Mutating a minibinder against a Xanthomonadales TfoX domain-containing protein

The target was a TfoX domain-containing protein from Xanthomonadales, possibly a single domain of a larger chain, and the binder was a 63-residue miniprotein.

Target sequence: MLWQPAVRRSTMATGRDFVDHVIEQSGLAARLSARSMFGEYALYLDETLVGYCADNSLYAKYVPQTAAVLEGLPRQPLYPGSKPHALLDELLDEPQRLRELLLALHARLPPPVPRAASRGQRGARGPRR

Starting binder sequence: QSFLEAAAEYFKRKYYNRKYESDDPPYKNKKVTGIKIEGSTLTFTFEGSPEPITYDLEALGLI

The predicted pose of the binder on its target:
Amino acid sequence: MLWQPAVRRSTMATGRDFVDHVIEQSGLAARLSARSMFGEYALYLDETLVGYCADNSLYAKYVPQTAAVLEGLPRQPLYPGSKPHALLDELLDEPQRLRELLLALHARLPPPVPRAASRGQRGARGPRR
Amino acid sequence: QSFLEAAAEYFKRKYYNRKYESDDPPYKNKKVTGIKIEGSTLTFTFEGSPEPITYDLEALGLI
């Protein structure tokens, strides 16, 4: 008998408890928030995208503006075939280092793109961030 | 293009036929019945009547 469901329960994306742990360890709960992103989470510091929680791990994307801040951190794809991302999981046990990194990313990243999608990103009204 | 094809395959394998988590009542407990990527836009379609939801993968830093 073959059983291979299209979606397995054991393939959890990212649990909210992991996201809450990241926010707690960052010491930035007043400024750091997470927005749902198809079973994963995007992390925003004062409305600036600074990282992601995917598959219960913490990541940041390498871009020219932040590459120096992320130097020395492990790199791996966010998912098979994706661009490499900096893996930040070791910082979860180093709260001061995590906070300083997130603030440094924020200082180097451009302001967020305006969310003008209120008029048309979907055919109806959908989640807004 | 193979990067986008890998992304589409990953999202289909991981999220297809899962209930979509949303604050938005029309999508609460609705299964995702379709996933496609056109350009940098990832589109989820749902069982029932809800309109599709899109994400800009480039703006999200995923591609």

The site centered on the target's Met37 and Tyr52, both in strands, and the loop residue Phe38, with a loop running from Leu78 to His85 alongside. The starting binder met it with its first helix, its third and fourth strands and its C-terminal tail. No experimental data stood behind the structures or binding outcomes here; all were predictions.

Trial 1 was mutant Y10S/L42M; predicted target binding diminished. The binder's Tyr10, in the first helix, had rested against the target's Tyr79 and Pro80, and Leu42, in the third strand, against Phe38. The mutant could not be placed reliably on the target. Serine lacks a ring and methionine is more flexible than leucine, so either could have loosened the fit.

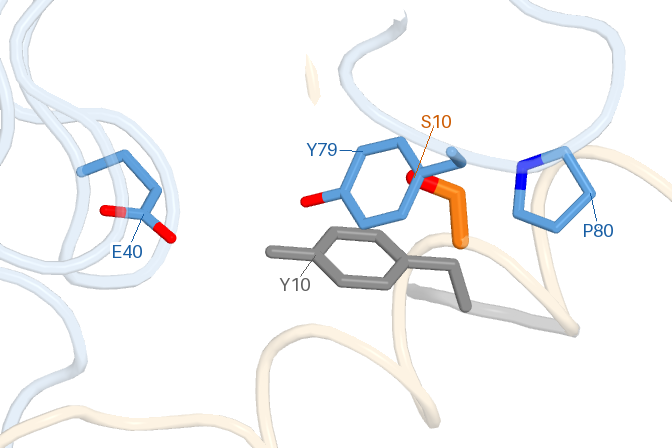
Y10S near the target's Glu40, Tyr79 and Pro80, with the old side chain gray, the new one orange and target residues blue. Only one of the repeated predictions is pictured each time, with dashes for its possible hydrogen bonds; the text goes by what most predictions agree on, which may be fewer bonds.

Trial 2 asked what would happen if L62V were made, and binding would probably be compromised. Leu62, in the binder's tail, had nestled among the target's Met37, Phe38, Tyr52 and Leu78, with a backbone hydrogen bond to Tyr79. Valine gave no trustworthy complex. Shorter and branched close to the backbone, it probably could not reach as far into this hydrophobic pocket.

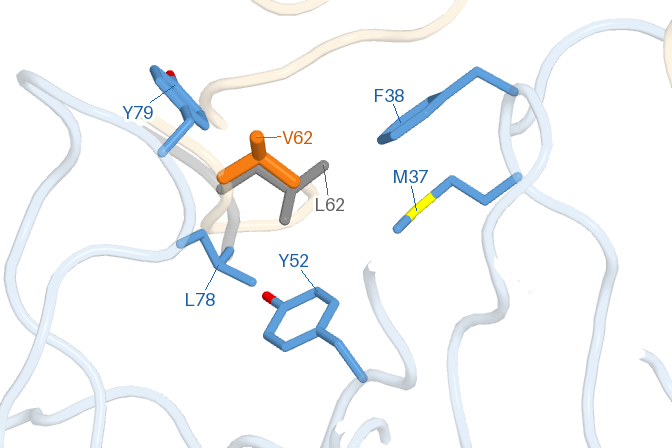
L62V among the target's Met37, Phe38, Tyr52, Leu78 and Tyr79.

Trial 3 considered F3S/T41N, which tended to improve predicted binding. Phe3, at the start of the binder's helix, had leaned on the target's Gly81, whereas Ser3 made no lasting contact. Position 41, in the binder's third strand, stayed clear of the target with either side chain. The binder shifted on the site, perhaps helped by losing a bulky ring, but the contacts did not explain the gain. Both mutations entered the running best.

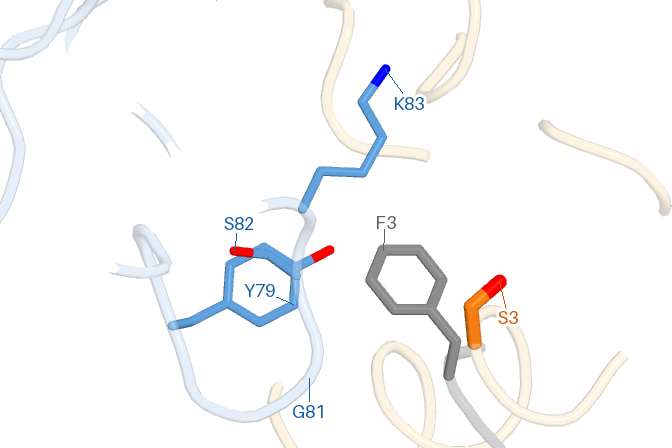
F3S beside the target's Tyr79, Gly81, Ser82 and Lys83.

Trial 4 was mutant L60V; modelled binding diminished sharply. The binder's Leu60, in the tail, had lain against the target's Met37 while its backbone hydrogen-bonded to Tyr52. With valine, the binder's placement became uncertain. Valine is also hydrophobic, so leucine's length and shape seemed to matter, possibly by positioning the backbone for that bond.

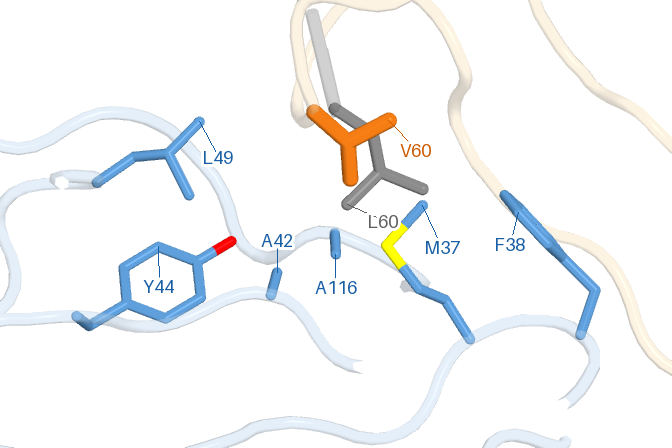
L60V near the target's Met37, Phe38, Ala42, Tyr44 and Leu49.

In trial 5, if A6D/R18I/L60F were made, binding would probably be compromised. Ala6 in the binder's helix had only grazed the target's Pro80 and Gly81, Arg18 in the first strand had made no lasting contact, and Leu60 had sat against Met37. No dependable binding mode emerged. A rigid ring may have fitted the leucine's space poorly, though a new charge beside Pro80 could also have contributed.

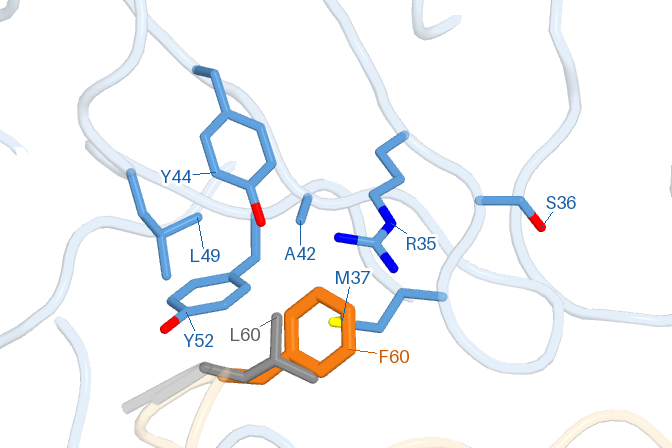
L60F near the target's Ser36, Met37, Tyr44 and Tyr52.

Trial 6 considered L57Y/L60R, which greatly worsened predicted binding. These leucines in the binder's tail had covered the target's Phe38 and Met37, respectively, and without them the model found no convincing arrangement. Tyrosine added bulk and arginine brought a charge to a nonpolar surface. Either was a plausible cause.

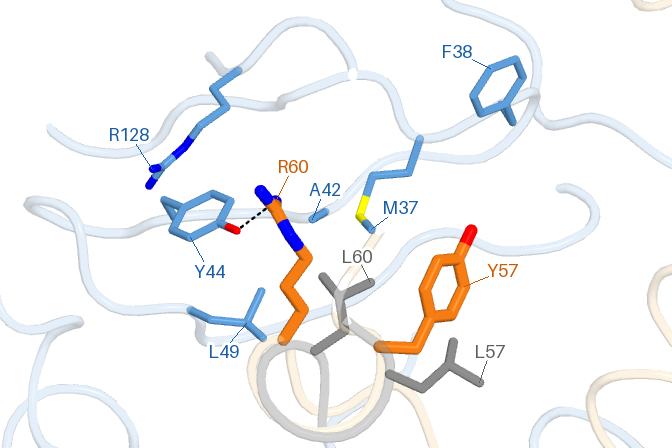
L60R and L57Y near the target's Met37, Phe38, Tyr44 and Leu49.

Trial 7 was mutant N41Q; computed binding diminished. Neither amide at this position in the binder's third strand held a contact with the target, and elsewhere the binder's Lys14 gained one with the target's Met12. The contacts offered no explanation for the decline, and Asn41 stayed.

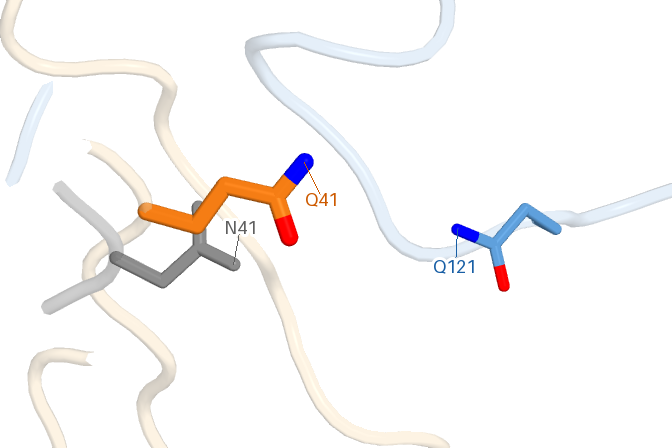
N41Q with the target's Gln121.

In trial 8, if A7Y/R18S/L60F were made, binding would probably be badly compromised. The binder's Ala7 had just brushed the target's Tyr79, Arg18 had been free of the target, and Leu60 had lain against Met37. The mutant had no reliable position on the site. This fell further than trial 5, which shared L60F, so a tyrosine crowding the helix against Tyr79 may have added to the cost, although it was not tested alone.

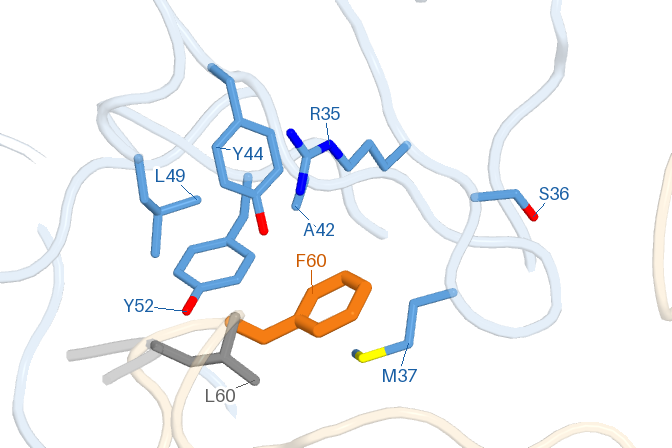
L60F with the target's Met37, Ala42, Leu49 and Tyr52.

Trial 9 considered F44L, which tended to worsen predicted binding. Phe44, in the binder's third strand, had touched the target's Phe38, and leucine did not maintain that contact. The binder's Tyr10 also came away from Pro80, though its Leu62 picked up a backbone hydrogen bond to Tyr79. The larger aromatic side chain was apparently needed to reach the target's ring.

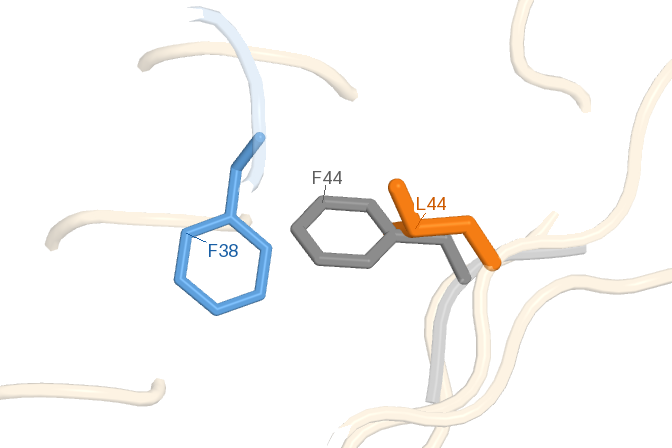
F44L next to the target's Phe38.

Trial 10 was mutant I63Q; predicted binding was enhanced. Ile63, the binder's C-terminal residue, had offered only a backbone hydrogen bond to the target's Lys83. Glutamine instead hydrogen-bonded to Tyr79 and to the backbone of Gly81. In the binder's helix, Ala6 settled against the target's Pro80 and Ala7 formed a backbone-to-backbone bond with it. An amide likely suited this loop's exposed polar groups better than a hydrocarbon did. I63Q joined the running best.

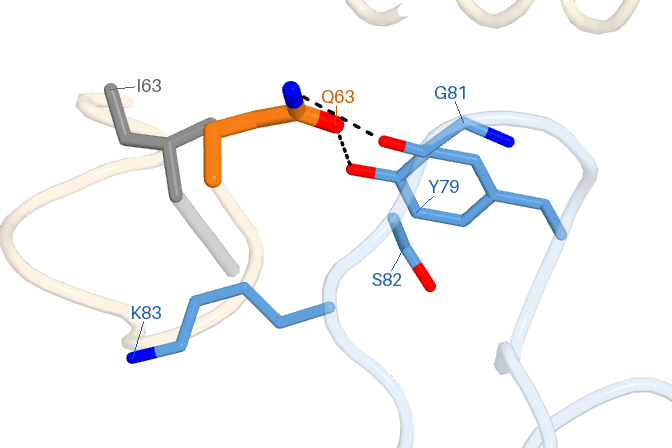
I63Q beside the target's Tyr79, Gly81, Ser82 and Lys83.

In trial 11, if Y15F/Y20F/E21N were made, binding would probably be improved. The binder's Tyr15, in the helix, and Tyr20, in the first strand, had each hydrogen-bonded to the backbone of the target's Phe38. Without their hydroxyls, Phe15 lay against Ala13 and Gly39, while Phe20 kept its ring against Phe38. The loop residue Glu21 had only skimmed Ala13, Ser36 and Gly39, but Asn21 fitted against Ala13 and Gly39 and hydrogen-bonded to the backbones of Thr14 and Gly39.

Elsewhere, the binder's Tyr10 gained a hydrogen bond to the target's Asp55 and its Asp23 engaged Tyr41, while the start of the helix lost its contacts with Pro80 and Gly81. A short, neutral amide can donate hydrogen bonds to backbone carbonyls, which charged glutamate cannot, and this may have helped. No mutation could be credited separately, and all three were carried forward.

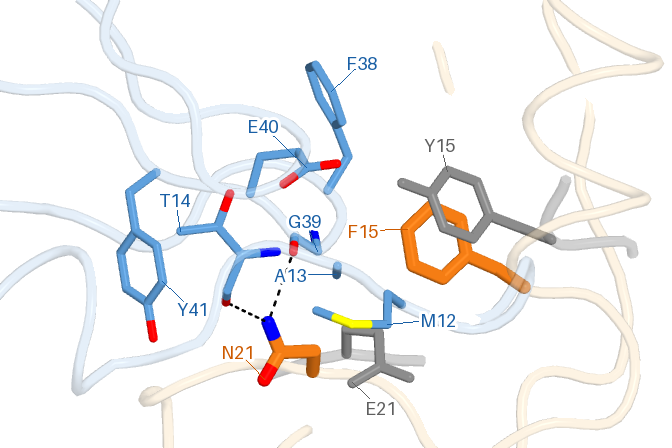
E21N and Y15F near the target's Ala13, Thr14, Phe38 and Gly39.

Trial 12 considered P26E/P50S/P52T, which tended to worsen modelled binding. None of these prolines in the binder's loops had held a target contact. Glu26 came lightly against the target's Arg122, Ser50 made a backbone-to-backbone hydrogen bond with Arg125, and Thr52 made one with Gly123 while touching Arg125. The binder's Asp24 also formed a salt bridge with Arg122. However, its Asp23 lost Tyr41 and its Gln63 lost a backbone bond to Lys83. Contacts with the target's probably flexible tail seemed a poor exchange, and removing prolines may also have loosened the binder.

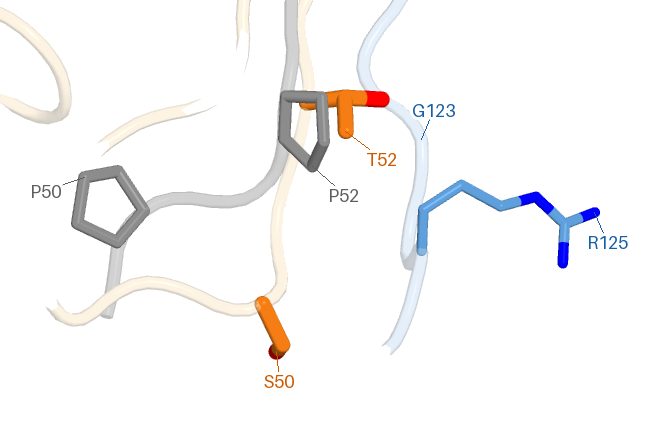
P52T and P50S with the target's Gly123 and Arg125.

Trial 13 was mutant K31I; predicted binding was essentially preserved. Neither lysine nor isoleucine at this position in the binder's second strand engaged the target. New contacts appeared elsewhere, including the binder's Phe15 with the target's Phe38 and its Phe20 with Gly39, but brought no clear benefit. The running best kept Lys31.

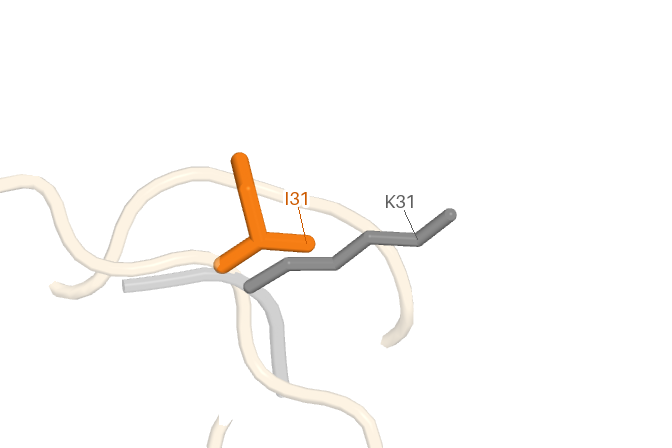
K31I, with no target residue close enough to be drawn.

In trial 14, if Y16L/P50S were made, binding would probably be little affected. Both binder loop positions lacked lasting target contacts before and after, which likely explained the tolerance. The result also suggested that P50S alone did not account for the decline in trial 12. Neither mutation was kept.

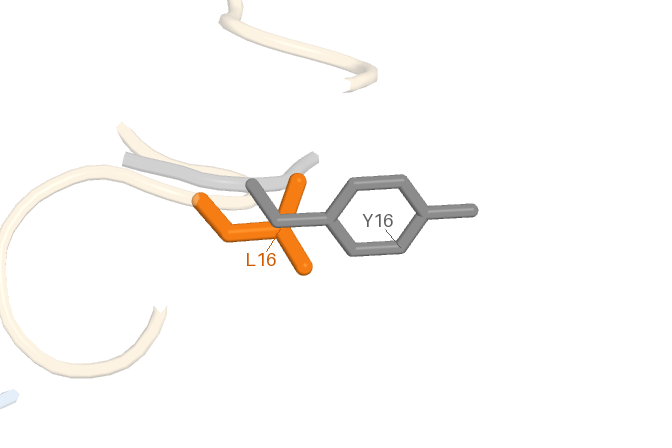
Y16L, with no target residue near enough to appear.

Trial 15 considered E51K, which tended to leave predicted binding about the same. Glu51, in a binder loop, had touched the target's Pro127, and lysine gave up that contact. Reversing the charge made so little difference that this contact with the target's tail appeared dispensable. The running best was unchanged.

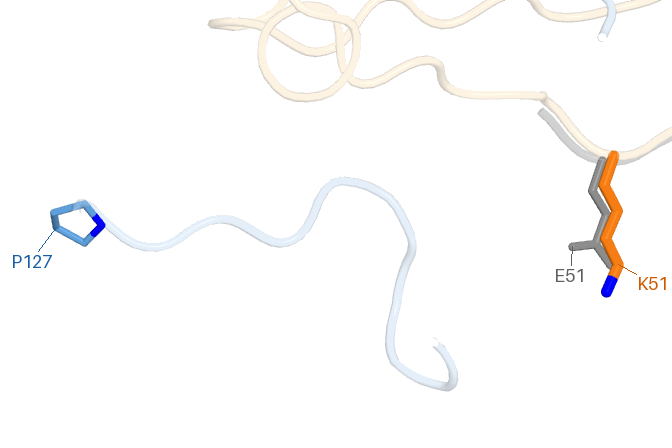
E51K near the target's Pro127.

Trial 16 was mutant N21Q/L62M; computed binding diminished greatly. Met62 retained the contacts of the binder's Leu62 with the target's Met37, Phe38, Tyr52, Leu78, Tyr79 and Lys83. Gln21 still touched Gly39 and bonded to the Thr14 backbone, but lost Ala13 and the Gly39 hydrogen bond, bonding instead to Ser36 and Tyr41. The binder's Asp23 lost Tyr41, and its Leu57 left Phe38. The longer amide may have displaced Asp23, though a cost from the more flexible methionine could not be excluded. Neither mutation was kept.

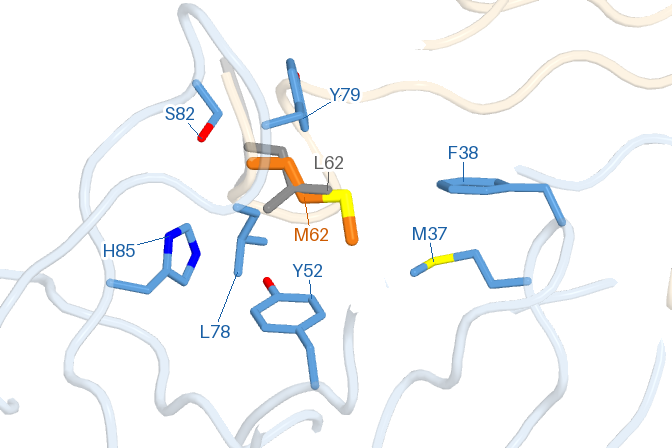
L62M among the target's Met37, Phe38, Tyr52, Leu78 and Tyr79.

The best design overall came from trial 11 and carried F3S/Y15F/Y20F/E21N/T41N/I63Q. It was predicted to bind far better than the start, with a confidently modelled interface.

Final binder sequence: QSSLEAAAEYFKRKFYNRKFNSDDPPYKNKKVTGIKIEGSNLTFTFEGSPEPITYDLEALGLQ

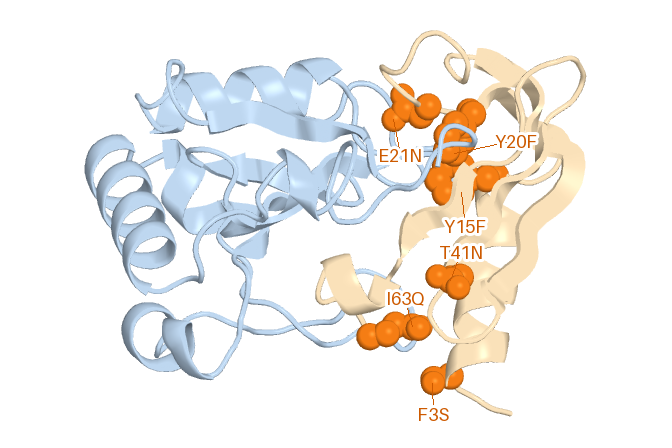
The whole final complex, with the target pale blue, the binder pale orange and side chains that differ from the start as orange spheres.

The predictions favored a hydrophobic enclosure of the target's Met37 and Phe38, supplied by the binder's Phe11, Phe20, Leu42, Phe44, Tyr55, Leu57, Leu60 and Leu62. Single mutations supported leucine over valine at positions 60 and 62, and phenylalanine over leucine at 44. Every variant that replaced Leu60 fared worse. Along the helix, the best design kept a small Ala7 and aromatic Tyr10 and Phe11 against the target's Tyr79, with Phe15 against Ala13 and Gly39.

Around that core, the predictions favored well-fitted polar groups. The binder's Asn21 bonded to the target's backbone at Thr14 and Gly39, its Asp23 paired with Arg16 and Tyr41, and its Lys14 formed salt bridges with Glu40 and Asp55. Glutamine was preferred to isoleucine at binder position 63, although only its backbone bond to Lys83 appeared in the final model. Binder positions 16, 31, 50 and 51 tolerated the changes tried in trials 13 to 15. The things to avoid were shortening the core side chains, putting bulk or charge in place of the tail leucines, and trading contacts near the target's Tyr41 for contacts with its C-terminal tail.